# Minibinder design against the response regulator DivK

The target was the polar-differentiation response regulator DivK from Candidatus Lokiarchaeota archaeon, possibly a single domain of it.

Target sequence: MEKKVVVIEDDPKNMKLFKAIIQSIQDVKIYGETRGDRGLILIKKVKPDLIILDIRLPKLDGIEICKQLRRLEDFRETPILAVTAFAMKGDKERILKAGFDEYISKPIKVSEFKKKVRYHLKV

Starting minibinder: SKDAEEVEEIIDGLLNLLKDALEAETDKDKRKIVRKAMKLVARFRGMGLEPRFERISRKRIRKILRDLKEELPDYGFDYYFGDILNESDDDN

Predicted starting complex, target first:
Amino acid sequence: MEKKVVVIEDDPKNMKLFKAIIQSIQDVKIYGETRGDRGLILIKKVKPDLIILDIRLPKLDGIEICKQLRRLEDFRETPILAVTAFAMKGDKERILKAGFDEYISKPIKVSEFKKKVRYHLKV
Amino acid sequence: SKDAEEVEEIIDGLLNLLKDALEAETDKDKRKIVRKAMKLVARFRGMGLEPRFERISRKRIRKILRDLKEELPDYGFDYYFGDILNESDDDN
Repeated sequence: MEKKVVVIEDDPKNMKLFKAIIQSIQDVKIYGETRGDRGLILIKKVKPDLIILDIRLPKLDGIEICKQLRRLEDFRETPILAVTAFAMKGDKERILKAGFDEYISKPIKVSEFKKKVRYHLKV
Repeated sequence: SKDAEEVEEIIDGLLNLLKDALEAETDKDKRKIVRKAMKLVARFRGMGLEPRFERISRKRIRKILRDLKEELPDYGFDYYFGDILNESDDDN
């Protein structure tokens, strides 16, 4: 059964890398947006099995997107992974308190990123 | 299986080369990426994989090689990897 992943990332190089890593996993379809506001619309339309959000996004940031999704019944249990350059102790706690299931720091490591995606997709 | 693990290592290696290619600025660094890709594909070609598993694995590798070619135009990908790049995604 095909799993669906939505990635919201405004940096085109990061988006290309994330897509390539996720597409290397069989039976996964990936959807992408570059802005937080468009990303939220895409997430609601696709109803993905996994959401990957950069924290800093144009228009609507990733923490606010996560909070809005967690108020919606359809997304209460959907895995949401934060991707961020912030690695300080307080940042991780704030991100998890917002409702993210996991935190991935930039620059990403390919094997670690792939492993976390597979874990949350249960593949 | 050991073959599946080896293929995953090759794929992760090629994905790390794509990460490098996205940031590469000099001709020297770009050529180094191509040489490393040649080594990884040579490892794949030398595995003697069961034919169906080989075809599935080759399709996965082809997708990453296409991404690498996009980032490293004019660095010989058609010459070095044309046997893989020029196959359709529908090959059995």

All structures and binding effects described here are model predictions and should not be taken as experimental results.

## 1. K19Q

Taken on its own, K19Q was predicted to favor binding over the starting sequence, the first parent. In the binder's first helix, Lys19 had rested against target Leu17 and formed a hydrogen bond to the backbone of target Ile108. Gln19 did both as well, so the contacts alone did not explain the gain. Possibly a neutral amide supplied the same hydrogen bond without bringing positive charge to a lysine-rich surface. This design became the parent.

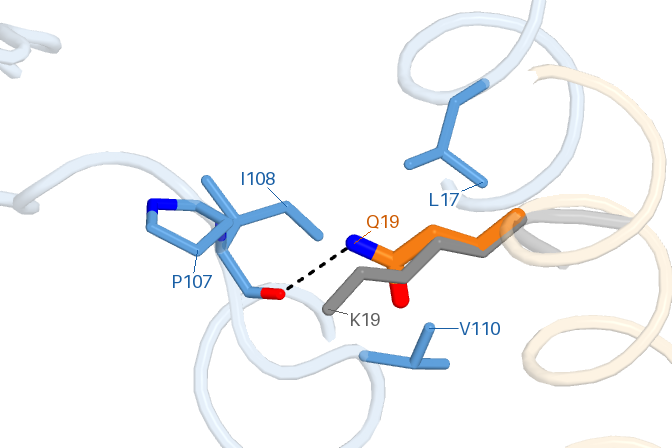
K19Q beside target Leu17, Pro107, Ile108 and Val110, with the old side chain in gray, the new one in orange and target residues in blue. Here and below, any dashes link polar atoms that lie close in one sampled model; some don't hold up in repeat predictions, and the text doesn't count them.

## 2. I11W and D12W

The sequence containing I11W and D12W was predicted to bind much more loosely than the parent. In the binder's first helix, Ile11 had only grazed target Ser24 and Lys114, while Asp12 had formed a salt bridge with that lysine. The new complex could not be modelled reliably. Adjacent tryptophans added considerable bulk and removed an acid, but neither change could be singled out. Both were dropped.

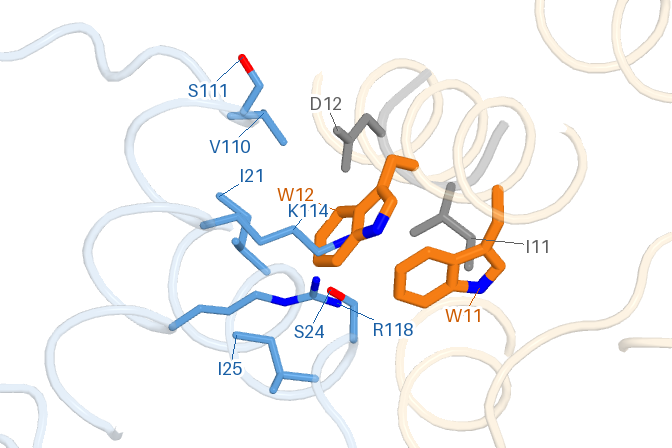
I11W and D12W, laid onto the parent's pose, near target Ser24, Val110 and Lys114.

## 3. R60K

Relative to the parent, R60K greatly reduced predicted binding and was not kept. Arg60, in the binder's third helix, had donated a hydrogen bond to the backbone of target Ser24, despite lying near the like-charged target Lys114. With lysine there, no dependable binding arrangement emerged. Since the charge was preserved, the position probably relied on the reach and hydrogen-bonding geometry of arginine's guanidinium group.

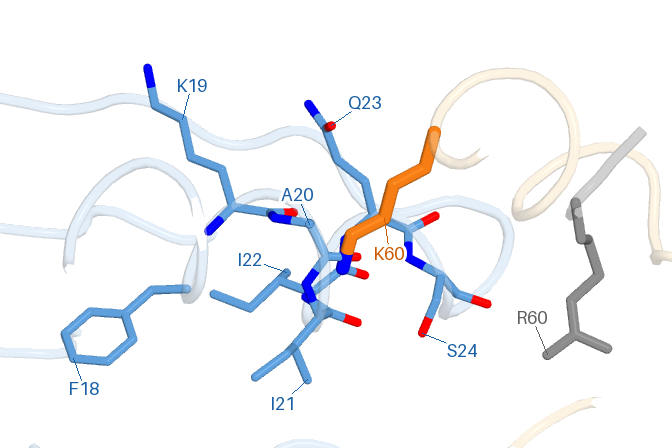
R60K, laid onto the parent's pose, with target Ala20, Ile21, Gln23 and Ser24.

## 4. L22V and E70K

Taken together, L22V and E70K strongly disfavored binding in the model. Binder Leu22, in the first helix, had lain against target Lys13 and Leu17, with its backbone hydrogen-bonded to Lys13. Binder Glu70, in the third helix, had paired with target Lys16. The variant's placement on the target was uncertain. Valine's shorter reach or the reversed charge facing Lys16 could each have contributed, and the parent was retained.

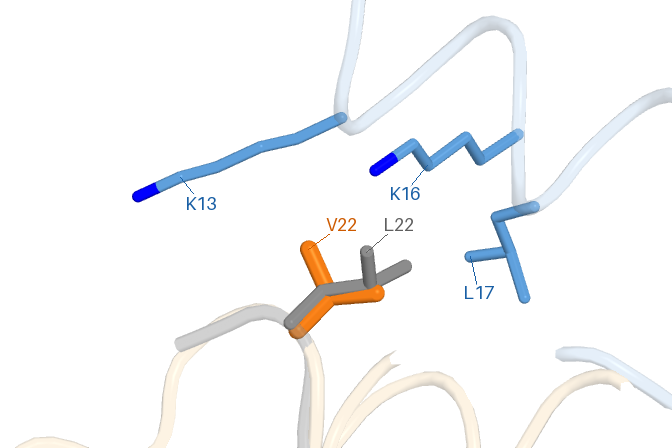
L22V with target Lys13, Lys16 and Leu17.

## 5. E23D and R60Q

The sequence containing E23D and R60Q was expected to hold the target far less tightly, so it was set aside. Binder Glu23, in the first helix, had made only marginal contact with target Lys13, whereas binder Arg60 had reached the backbone of target Ser24. No trustworthy complex was obtained. Glutamine is shorter than arginine and may have failed to supply that hydrogen bond, although the shortened acid at position 23 was not tested separately.

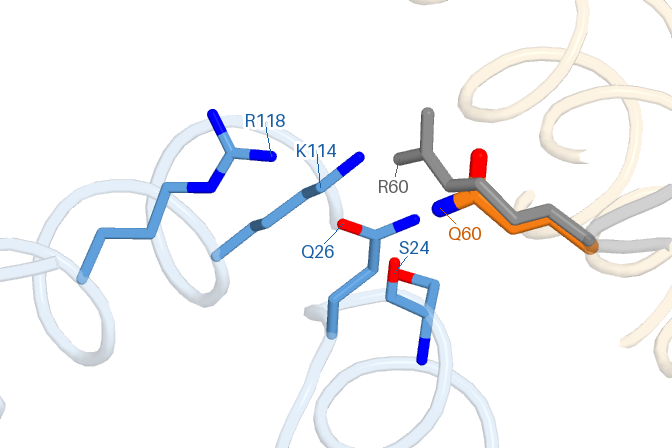
R60Q, laid onto the parent's pose, near target Ser24, Gln26 and Lys114.

## 6. E8A and E23H

Compared with the parent, the variant with E8A and E23H sharply lowered predicted binding. Binder Glu8, early in the first helix, had formed a salt bridge with target Lys114, and binder Glu23 had brushed target Lys13. The model could not place this design with confidence. Removing acids from a helix facing target lysines plausibly weakened the attraction, though the share of each change was unknown. Neither was carried forward.

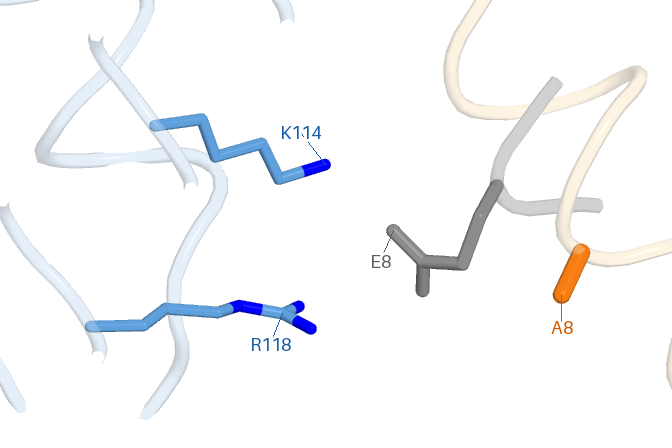
E8A, laid onto the parent's pose, with target Lys114 and Arg118.

## 7. I11V

On its own, I11V appeared to disfavor predicted binding strongly and was discarded. Binder Val11 made the same glancing contact with target Ser24 and Lys114 as Ile11 had, so the contacts did not account for the loss. Valine is smaller by a methylene group, and the change may have loosened the binder's own packing or the seating of its first helix.

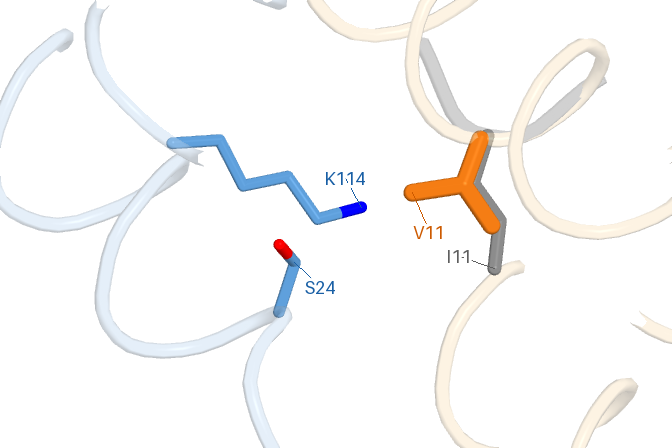
I11V beside target Ser24 and Lys114.

## 8. Q19P

The sequence containing Q19P bound much more loosely in the prediction. Binder Pro19 still touched target Leu17 but lost Gln19's hydrogen bond to the backbone of target Ile108. Nearby, binder Leu22 lost its backbone hydrogen bond to target Lys13 and its contact with Leu17. Binder Leu18 now met Leu17, and binder Glu23 formed a salt bridge with Lys13, but these did not compensate. Proline cannot donate a hydrogen bond and probably also distorted the helix. Gln19 stayed.

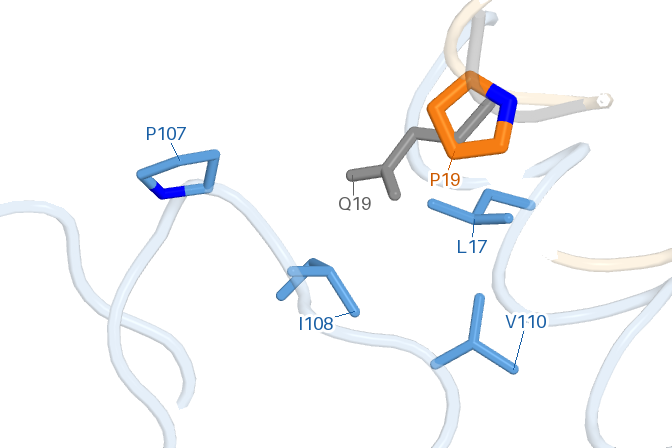
Q19P with target Leu17, Pro107, Ile108 and Val110.

## 9. N16H and L22N

Relative to the parent, N16H with L22N reduced computed binding by a wide margin, and the pair was dropped. In the binder's first helix, His16 leaned on target Val110 as Asn16 had. Binder Asn22 touched target Lys13 and hydrogen-bonded to its backbone, but gave up Leu22's contact with target Leu17, which binder Leu18 now touched. A polar amide likely suited that hydrophobic spot poorly, although an effect of the histidine could not be excluded.

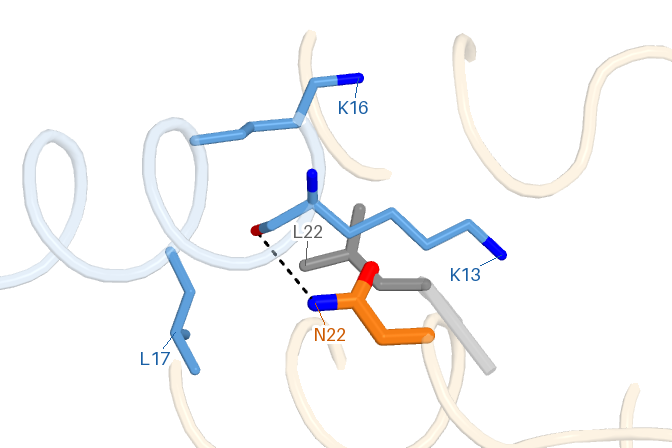
L22N beside target Lys13, Lys16 and Leu17.

## 10. L22W

Taken alone, L22W was predicted to disfavor binding heavily. Binder Trp22 spread across target Lys13, Asn14 and Leu17, but the backbone hydrogen bond to Lys13 disappeared and the binder shifted.

In its new position, binder Asp12 touched target Val110, binder Asn16 hydrogen-bonded to the Val110 backbone, and binder Leu15 reached target Leu17. However, binder Arg60 moved away from target Lys114 and lost its bond to target Ser24, and binder Glu70 lost its salt bridge with target Lys16. The large ring seemed to fit only at the expense of the third helix's contacts. Leu22 was retained.

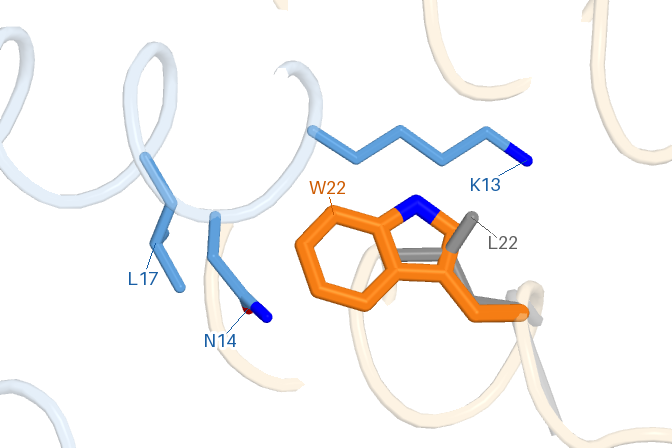
L22W with target Lys13, Asn14 and Leu17, the parent binder laid onto the new pose.

## 11. E8R

The sequence containing E8R was predicted to bind far more weakly and was not adopted. The change put a positive side chain where binder Glu8 had paired with target Lys114, and no convincing complex resulted. Attraction had probably turned into repulsion. As a lone change, it supported the idea that the loss of Glu8 had also mattered in design 6.

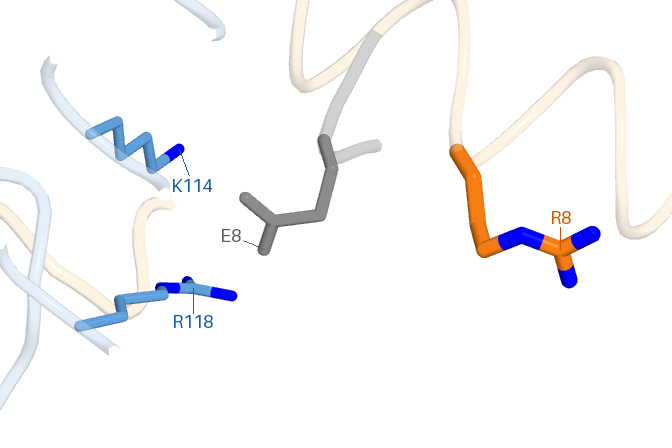
E8R, laid onto the parent's pose, near target Lys114 and Arg118.

## 12. E70W

Relative to the parent, E70W reduced predicted binding. Binder Glu70 had formed a salt bridge with target Lys16, whereas Trp70 made no lasting contact with the target. The aromatic ring apparently offered nothing to replace the charge pair, which suggested that complementary charge was more useful here than added surface. The glutamate was kept.

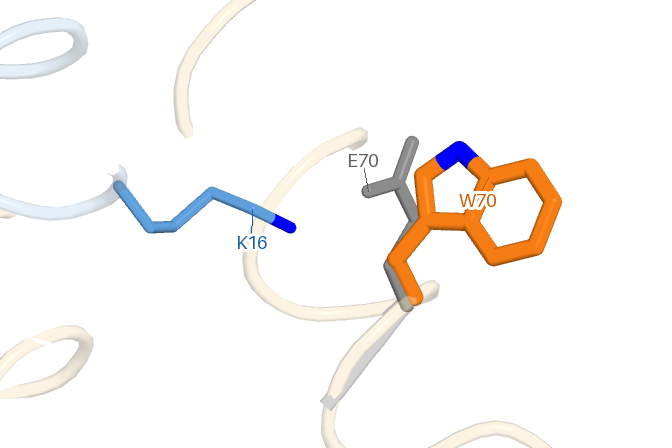
E70W and target Lys16.

## 13. L22Y and E70R

In combination, L22Y and E70R markedly disfavored modelled binding, and both were dropped. Binder Tyr22 lay against target Lys16 and Leu17, without Leu22's contacts to target Lys13. Binder Arg70 did not engage the target steadily, and binder Asp67 and Glu71 no longer packed against Lys16. Binder Asp12 gained contact with target Val110, and binder Glu23 a salt bridge with Lys13. The bulky ring, the reversed charge or both may have disturbed the third helix's hold on Lys16.

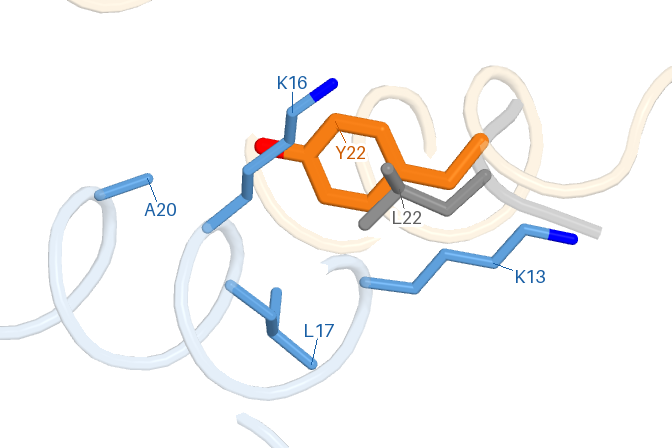
L22Y with target Lys13, Lys16, Leu17 and Ala20.

## 14. R60D and E71K

The sequence containing R60D and E71K was expected to bind much less tightly, leaving the parent in place. In the binder's third helix, Arg60 had bonded to the backbone of target Ser24, and Glu71 had both packed against and paired with target Lys16. The variant had no reliably modelled position. Aspartate might seem a good partner for nearby target Lys114, but it could not replace arginine as a hydrogen-bond donor, and binder Lys71 may have repelled Lys16. The effects could not be separated.

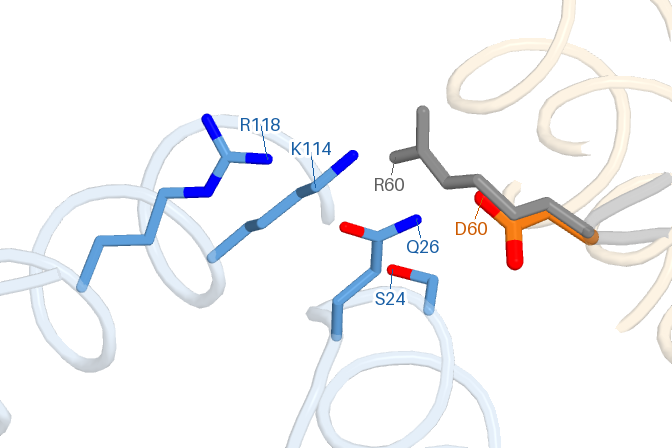
R60D, laid onto the parent's pose, with target Ser24, Gln26 and Lys114.

## 15. D12Q and D67R

Compared with the parent, D12Q with D67R cut predicted binding substantially. Binder Asp12 had paired with target Lys114, and binder Asp67, in the third helix, had rested against target Lys16. The model found no secure way to dock the variant. Losing the acid beside one lysine and adding positive charge beside the other were both plausible causes. Neither change was kept.

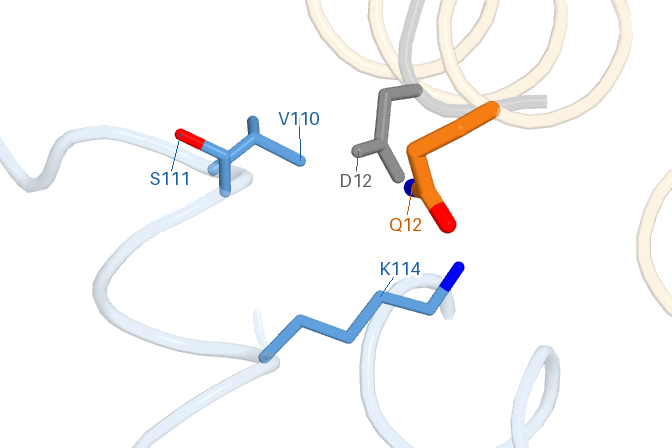
D12Q, laid onto the parent's pose, near target Val110, Ser111 and Lys114.

## 16. Q19L

By itself, Q19L was predicted to disfavor binding strongly and was discarded. Binder Leu19 preserved the contact with target Leu17 but could not hydrogen-bond to the backbone of target Ile108. Unlike proline, leucine suits a helix, so this result pointed more directly to the hydrogen bond. Lysine and glutamine had both supplied it, and hydrophobic contact alone did not seem to be enough.

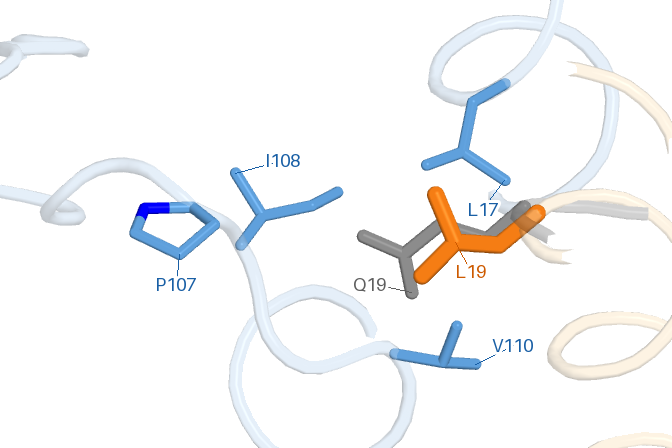
Q19L beside target Leu17, Pro107, Ile108 and Val110.

## 17. S57N and D67N

The sequence containing S57N and D67N was predicted to bind more tightly and became the new parent. Both changes lay in the binder's third helix. Neither Ser57 nor Asn57 touched the target consistently, and Asn67 rested against target Lys16 just as Asp67 had. The contacts therefore gave no explanation, and neither change could be credited alone. The result did suggest that position 67, which had formed no salt bridge, could do without a negative charge.

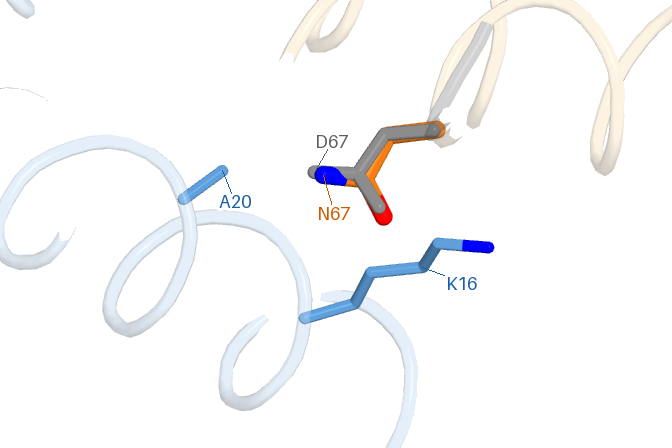
D67N with target Lys16 and Ala20.

## 18. D12T

Relative to the new parent, D12T reduced computed binding. Binder Asp12 had formed a salt bridge with target Lys114, while Thr12 only skimmed target Val110, Ser111 and Lys114. A neutral hydroxyl was probably a poor substitute for the carboxylate, consistent with the losses seen when tryptophan or glutamine occupied this position alongside other changes. Asp12 was retained.

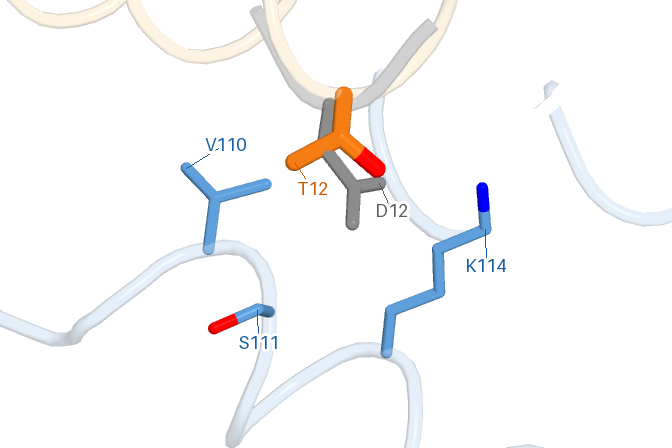
D12T beside target Val110, Ser111 and Lys114.

## 19. L15I

Taken on its own, L15I appeared to disfavor predicted binding severely and was not carried forward. Leu15, in the binder's first helix, had nestled among target Ala20, Ile21 and Val110. With isoleucine, the complex could no longer be modelled with confidence. The two residues are equal in size and similarly hydrophobic, so shape was the likely cause: isoleucine branches closer to the backbone and may have fitted this patch poorly.

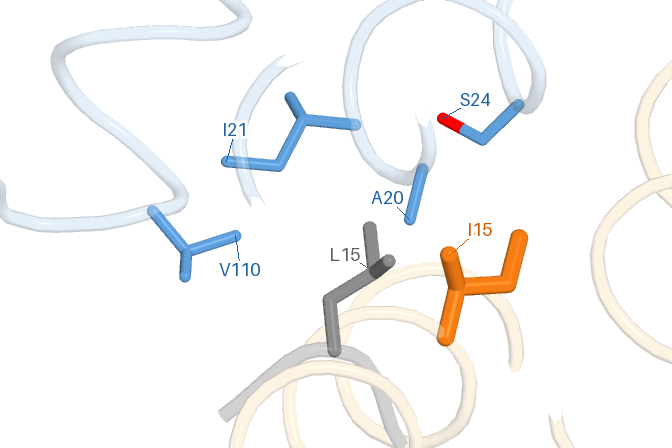
L15I, laid onto the parent's pose, with target Ala20, Ile21, Ser24 and Val110.

## The best design and what the target favored

Design 17 was the best overall, carrying K19Q, S57N and D67N. It was predicted to bind far better than the starting minibinder, with a confidently modelled interface.

Final sequence: SKDAEEVEEIIDGLLNLLQDALEAETDKDKRKIVRKAMKLVARFRGMGLEPRFERINRKRIRKILRNLKEELPDYGFDYYFGDILNESDDDN

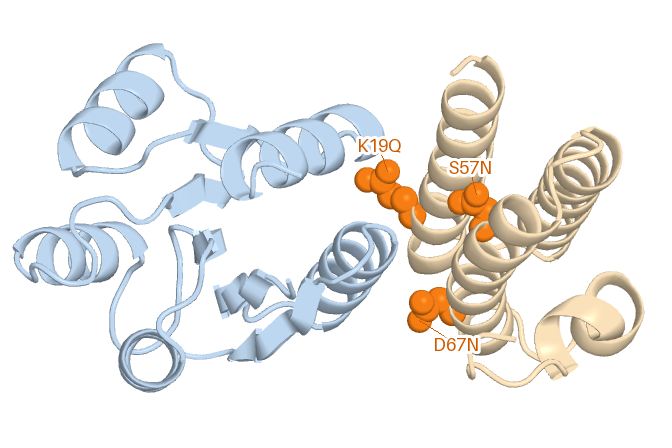
The whole final complex, with the target in pale blue, the binder in pale orange and the side chains changed by K19Q, S57N and D67N as orange spheres.

The predictions favored closely fitting aliphatic side chains on the binder's first helix: Leu15 against target Ala20, Ile21 and Val110, and Leu22 against target Lys13 and Leu17. Binder Ile11 was preferred to valine despite its slight contact, and binder Asn16 remained against Val110. Hydrogen bonds to the target's backbone also appeared important, with binder Gln19 preferred for target Ile108 and binder Arg60 for target Ser24.

Around these, the predictions favored acids facing the target's lysines: binder Glu8 and Asp12 for target Lys114, and binder Glu70 and Glu71 for target Lys16, although Glu71 was never changed alone. Neutral Asn67 also sat well beside Lys16, in a design that included Asn57.

The changes to avoid, according to the model, were removing or reversing those salt-bridging charges, placing a large aromatic at binder position 22, and giving position 19 a side chain unable to donate a hydrogen bond. Even conservative replacements of binder Ile11, Leu15 and Arg60 carried large predicted costs, suggesting that this target selected for exact side-chain shape as well as general chemistry.